# Fitting a helical minibinder to a cupin

How can a small helical protein cover nonpolar side chains that lie among polar and charged ones? The target, a cupin from Actinomycetota, poses this problem at a site where valines, a methionine and a tryptophan mingle with serines and charged loops. Burying a nonpolar group is generally favorable, but a polar group stripped of its water needs a new partner.

Target sequence: MKPELKSLDEPDQTPDLPRSIVQVVTLDGHSIMRLELEEGWRWSNDWRPVVKTASCRVPHDGLILSGTLHFEMDDGSSIDCTPGTVYSIPAGHDAWVVGAEPVRAIHWSHPSSK

Starting binder, 75 residues: SLNLSDSELWEVNKQMQYNVVAFEKHAKDNPELQELHDRWIEAADEDPEKAVEFLRENPDFIEEFLKALREYYKQ

Predicted structure:
Amino acid sequence: MKPELKSLDEPDQTPDLPRSIVQVVTLDGHSIMRLELEEGWRWSNDWRPVVKTASCRVPHDGLILSGTLHFEMDDGSSIDCTPGTVYSIPAGHDAWVVGAEPVRAIHWSHPSSK
Amino acid sequence: SLNLSDSELWEVNKQMQYNVVAFEKHAKDNPELQELHDRWIEAADEDPEKAVEFLRENPDFIEEFLKALREYYKQ
């Protein structure tokens, strides 16, 4: 097994998703994503038309670097994630930027049920 | 042949959620691939585990999706 080194400044992927900058590196089958979300961004308004699912079906863990990101889970529960917070979000959610500051965050793969 | 582990199938499912544009460009003139994608979307809307099960049952679709990613992100 070899060590692997990648930089989010030279990402493997830059998904074309509205009102955002998304930079992804993949290390040994796991993805790490740096994202910047514009003021007023909301998953159901901005990403749903491209992703095509009713809610975000990707579980993930994340860290907020700046701004505040609100998550609303399909079961109606919700959290506000503020700078320096680390969170774990299950599949089945909506999300939006709260306030005037863009959100900058790091997301990585949430472990599957395997 | 594609003999993906469960964790690899979950990563493919995640990549599909975030790379719909790349796949739609690849499948533009291929109604059969468009149909399979629509069925994957329907499964994902129901339950993310259903989406992964769809991928497990359709390895040729996974191969086309990976080809679409390689074409879109040529490096």

All structures and effects on binding here are a prediction model's best guesses, not measurements. Each mutant is made from, and compared with, the best design so far, called the reference.

## E42K

What consequence is E42K predicted to have for binding? Binding becomes far weaker, and the starting design stays the reference.

Binder E42, in helix 2, has no lasting contact with the target, yet with lysine there the binder cannot be placed reliably. Reversing the charge might disturb the binder or its approach to the target, but the contacts offer no explanation.

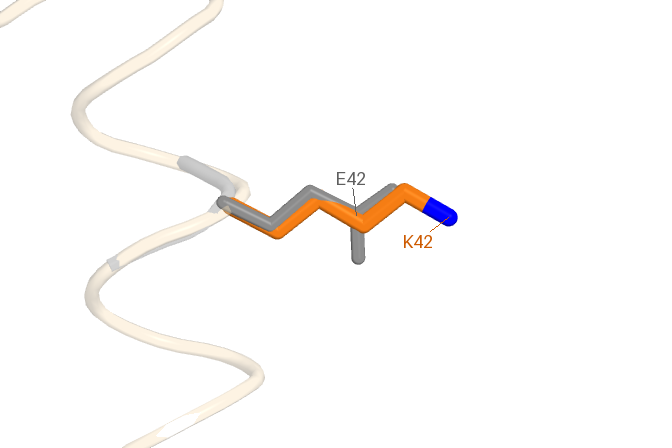
E42K overlaid on the reference pose, with the old side chain gray and the new one orange; target residues, blue in close-ups, are too distant to appear here. Dashes in these pictures mark polar contacts in a single prediction; some don't hold up in repeat predictions, and the text doesn't count them.

## V20L

Is V20L harmful or helpful to the modelled complex? It is very harmful, and the edit is dropped.

Binder V20, in helix 1, rests against target V50, whereas the leucine mutant has no dependable binding position. Leucine is also nonpolar but reaches farther, so the likely trouble is a lack of room.

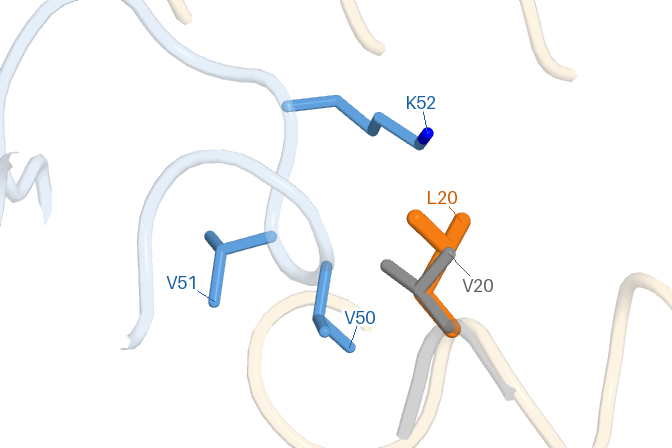
V20L beside target V50, V51 and K52.

## D47P

Which word fits the prediction for D47P: beneficial, detrimental or neutral? Detrimental, and severely so; the reference stands.

Binder D47 lies in a loop and makes no consistent target contact. With proline, the arrangement of the complex becomes uncertain. No lost contact accounts for this, though proline restricts the backbone and may reshape the turn between helices 2 and 3.

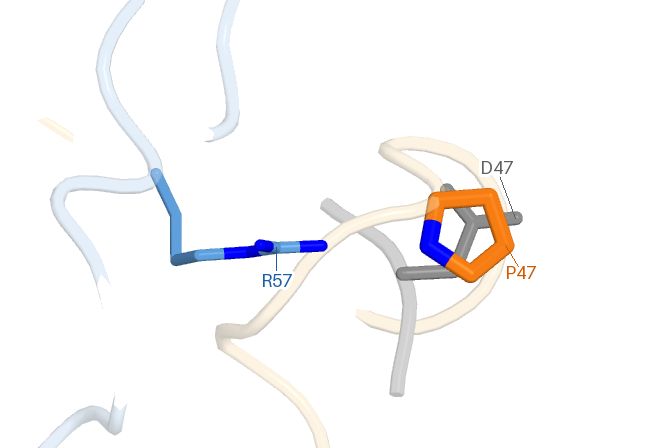
D47P overlaid on the reference pose, near target R57.

## Q17K

What does Q17K do to computed binding? It makes binding much weaker, so glutamine stays.

Binder Q17, in helix 1, lies against target V51, R57 and V58. The lysine mutant yields no trustworthy docked structure. A plausible reason is that neutral glutamine can sit beside the target's arginine, while a positive lysine is repelled.

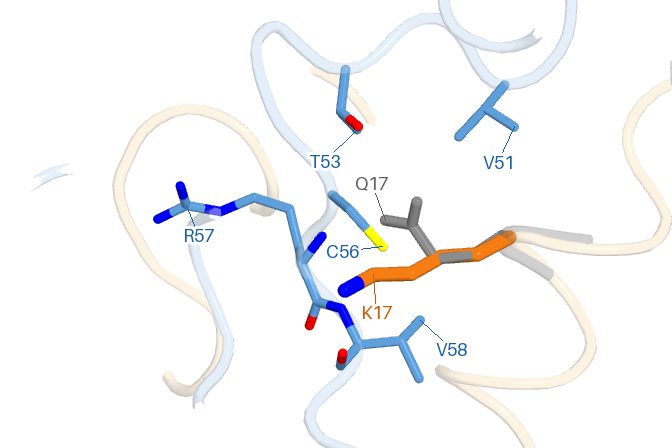
Q17K overlaid on the reference pose, among target V51, T53, R57 and V58.

## E24P

Should E24P be expected to harm or help the complex? It is expected to do great harm, and is not kept.

Binder E24 only grazes target K52 at this stage, but with proline the binder finds no convincing placement. Proline lacks the backbone NH that a helix uses for hydrogen bonding, so distortion of helix 1 seems a likelier cause than the loss of so faint a contact.

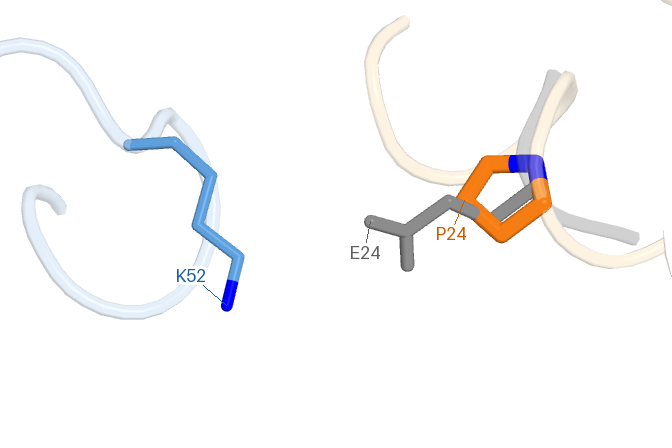
E24P next to target K52.

## K14M

Is K14M beneficial, detrimental or neutral in the model? It is strongly beneficial, and this mutant becomes the reference.

Binder K14, in helix 1, hydrogen-bonds to target S31 and S109 and leans on V58. Methionine gives up those bonds, keeps target V58 and adds M33. Elsewhere, binder Y72 now meets target D16 and hydrogen-bonds to it. A flexible, nonpolar side chain probably suits this spot because the serine bonds do not repay the cost of partly burying lysine's charge.

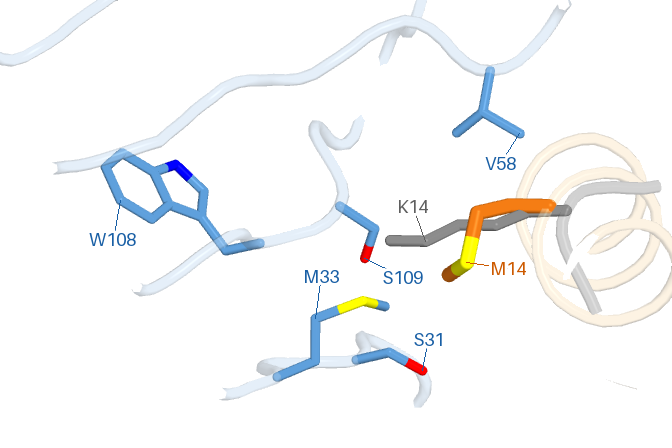
K14M among target S31, M33, V58 and S109.

## E11R/E49D

How does predicted binding respond to E11R/E49D? It becomes weaker, and the K14M design remains the reference.

Binder E11, in helix 1, hydrogen-bonds to target S31 and S109 and touches H30; arginine merely rests on target G29. In helix 3, binder position 49 goes from no regular contact to brushing target K114. Binder D45 gains contact with target A54, but binder M14 loses target M33 and binder Q15 loses its bond to target Q13. Removing a good acceptor for the serine hydroxyls may be the problem, although the two edits are not separated.

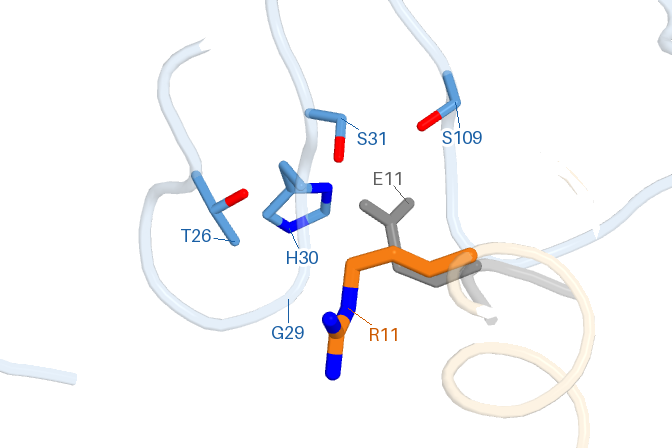
E11R near target G29, H30, S31 and S109.

## Y18V/E49Y

Is Y18V/E49Y harmful or helpful to the computed complex? It is harmful, and neither edit is carried forward.

Binder Y18, in helix 1, spans target P15, V22, M33, W47 and V58, of which valine reaches only P15. The new binder Y49 hydrogen-bonds to the backbone of target K114, where glutamate has no steady partner. Binder D45 also gains contact with target A54, while binder Y72 stops resting on target D16. The gains presumably cannot make up for uncovering the nonpolar patch, though either edit could contribute.

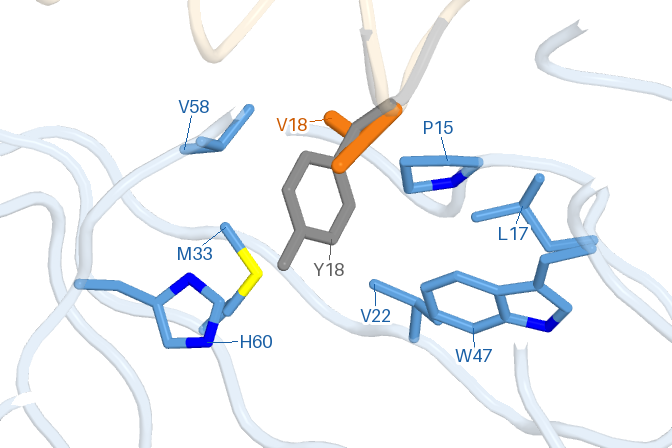
Y18V facing target P15, V22, M33, W47 and V58.

## V20A

Would you call the predicted effect of V20A beneficial, detrimental or neutral? It is roughly neutral, so the reference keeps valine.

Alanine at binder position 20 still touches target V50, as valine does. Taken with V20L, this suggests a tight spot that accepts a smaller side chain more readily than a longer one.

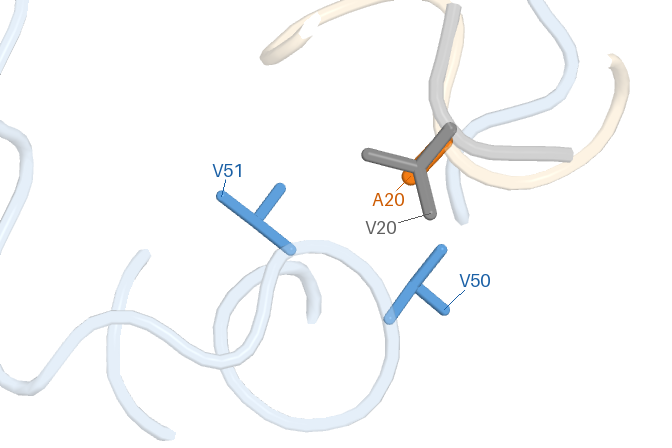
V20A beside target V50 and V51.

## Q15I/E24Q

What consequence does Q15I/E24Q have for modelled binding? Binding becomes weaker, and the reference is unchanged.

Both edits remove polar links from helix 1. Binder Q15 hydrogen-bonds to target Q13, whereas isoleucine only skims target Q13, V24 and S31. Binder E24 forms a salt bridge with target K52 in this reference, whereas neutral glutamine just brushes target V50. Binder M14 gains contact with target S109, apparently too little to compensate. Either lost link could matter.

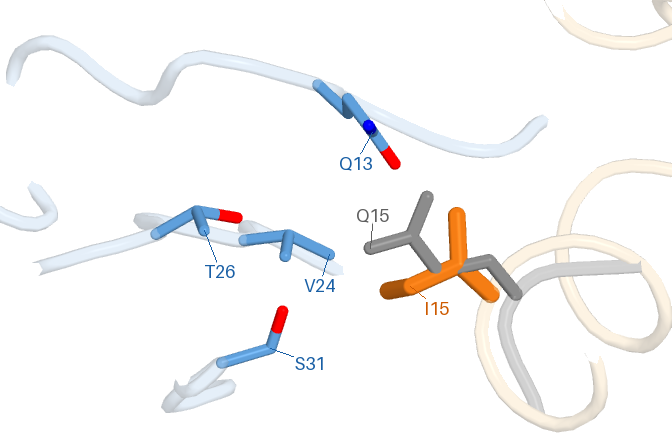
Q15I near target Q13, V24, T26 and S31.

## Q15L/A44V

Does Q15L/A44V harm or help the predicted complex? It helps, and both edits join K14M in the new reference.

Leucine at binder position 15 also trades the bond to target Q13 for glancing contacts with Q13, V24 and S31. In helix 2, binder A44 touches target R57 and hydrogen-bonds to it through the binder backbone. Valine preserves both interactions and reaches target T53, while binder D45 settles against target A54. Fuller coverage of this target loop may explain the gain, but neither edit is tested alone.

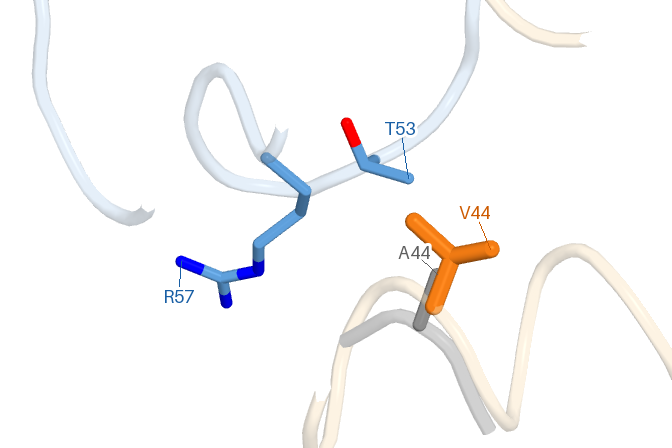
A44V against target T53 and R57.

## E11N/V20A

Which describes E11N/V20A in the model: beneficial, detrimental or neutral? Detrimental, so the pair is set aside.

Binder E11 now hydrogen-bonds to target S109 and to both the side chain and backbone of S31. Asparagine keeps the S31 bonds, adds one to the backbone of target G29 and touches G29 and H30, but loses S109. Binder A20 retains valine's contact with target V50. Since V20A is about neutral in an earlier reference, suspicion falls on E11N.

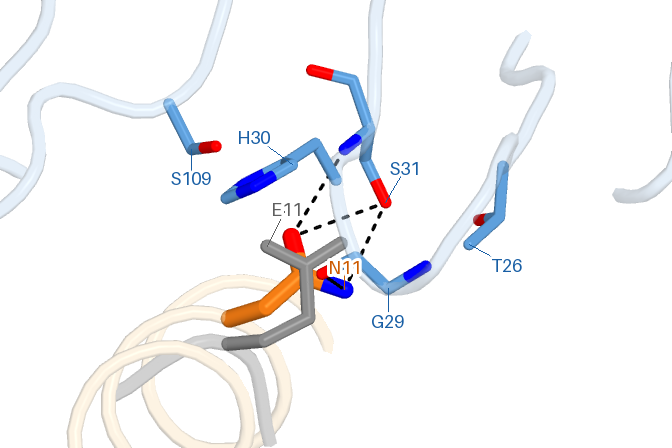
E11N among target G29, H30, S31 and S109.

## E11N/N30K

What happens to computed binding with E11N/N30K? It becomes far weaker, and the reference holds.

Binder N11 again lacks glutamate's bond to target S109, while bonding to target G29 and S31 and touching H30. Binder position 30 sits in a loop, with no persistent target contact as either asparagine or lysine. The contacts leave the size of the drop unexplained.

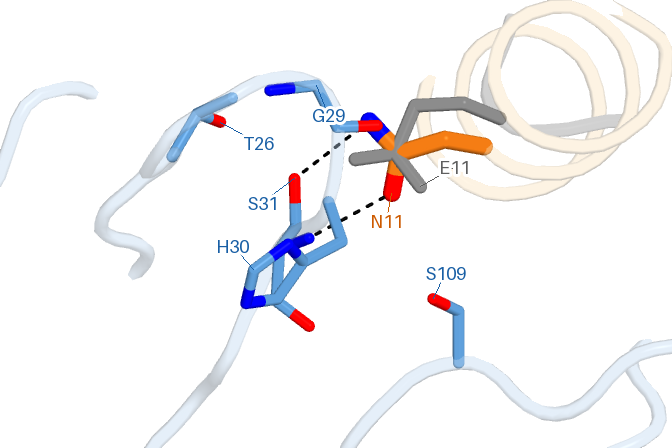
E11N with target T26, G29, H30, S31 and S109 around it.

## V21I/Y72R

Is V21I/Y72R expected to be harmful or helpful? Neither; it is roughly neutral and is not adopted.

Binder position 21, in helix 1, rests on target D16 as either valine or isoleucine. In helix 4, binder Y72 touches and hydrogen-bonds to that same aspartate. Arginine instead forms a salt bridge with it and hydrogen-bonds to the side chain and backbone of target T14. Binder V20 also gains target V51. The added polar links may only just repay the cost of dehydrating and immobilizing arginine, or the edits may offset each other.

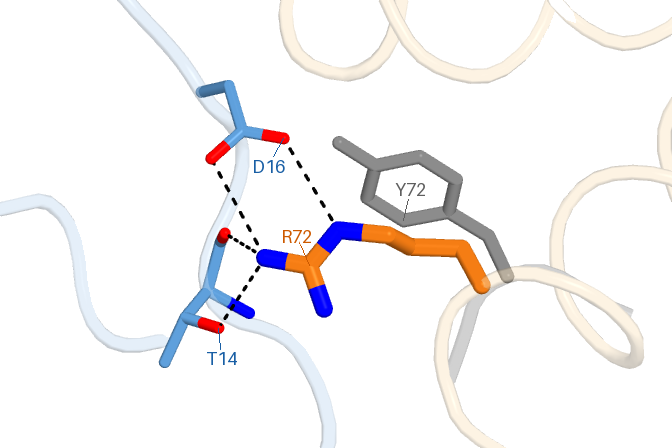
Y72R beside target T14 and D16.

## Y18D/E24N

Is the prediction for Y18D/E24N beneficial, detrimental or neutral? It is highly detrimental, and both edits are discarded.

In the reference, binder Y18 covers target P15, M33, W47 and V58, and binder E24 pairs with target K52. The mutant has no reliable bound arrangement. Aspartate would bring a charge to a nonpolar patch, asparagine cannot form a salt bridge, and both are poor helix formers. Any of these could contribute.

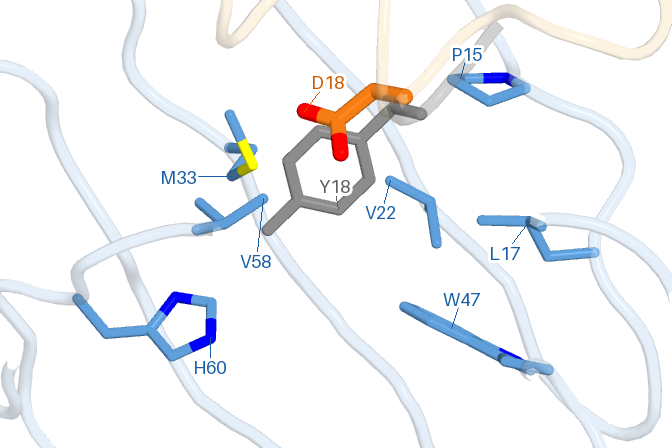
Y18D overlaid on the reference pose, facing target P15, M33, W47 and V58.

## E11N

What consequence does E11N alone have for predicted binding? Binding becomes weaker, so glutamate stays.

Binder N11 bonds to target S31 and the G29 backbone and touches H30, and binder L69 gains contact with target Q13. Glutamate's bond to target S109 is again missing, which suggests that its length or charge matters. This edit could account for the decline of E11N/V20A, while the steeper fall of E11N/N30K points to an added cost from N30K.

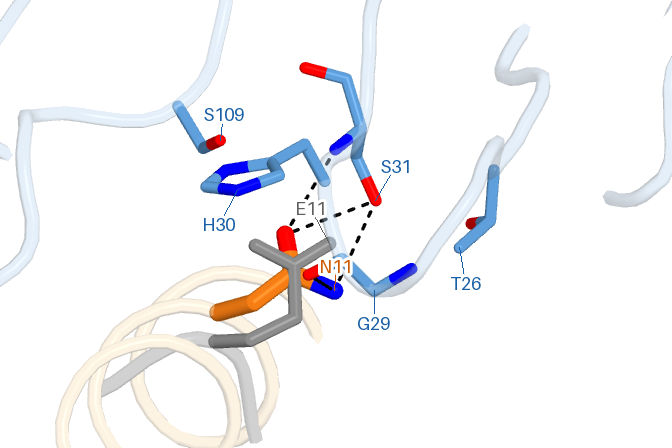
E11N near target T26, G29, H30, S31 and S109.

## What this target wants from a binder

The best design overall is K14M/Q15L/A44V, which has a confidently modelled interface and is predicted to bind far better than the start.

Final sequence: SLNLSDSELWEVNMLMQYNVVAFEKHAKDNPELQELHDRWIEAVDEDPEKAVEFLRENPDFIEEFLKALREYYKQ

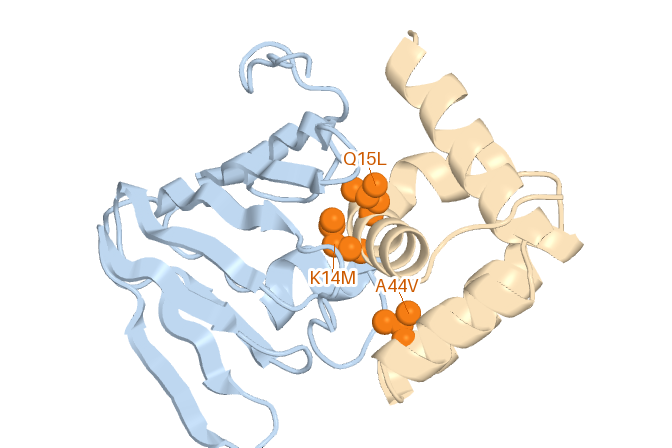
The whole final complex, with the target pale blue, the binder pale orange and the side chains that differ from the start as orange spheres.

The predictions favor a nonpolar center on binder helix 1, with methionine at 14 against target M33 and V58, and a broad aromatic residue at 18 across target P15, M33, W47 and V58. Beside it, they favor glutamate at binder 11 to bridge target S31 and S109, neutral glutamine at binder 17 near target R57, and valine or alanine at binder 20 against target V50.

Around this center, the favored design pairs binder E24 with target K52 and sets binder V44 and D45 against the target loop bearing T53, A54 and R57. Valine at binder 44 is supported only together with leucine at 15. Binder N19, Y72 and Y73 meet the target stretch from Q13 to D16.

The predictions disfavor lysine at binder 14 or 17, leucine at 20, asparagine at 11, proline at 24 or 47, and the mutants that shrink Y18. Lysines at binder 42 and, less directly shown, 30 also appear costly, so even positions with no steady target contact deserve care.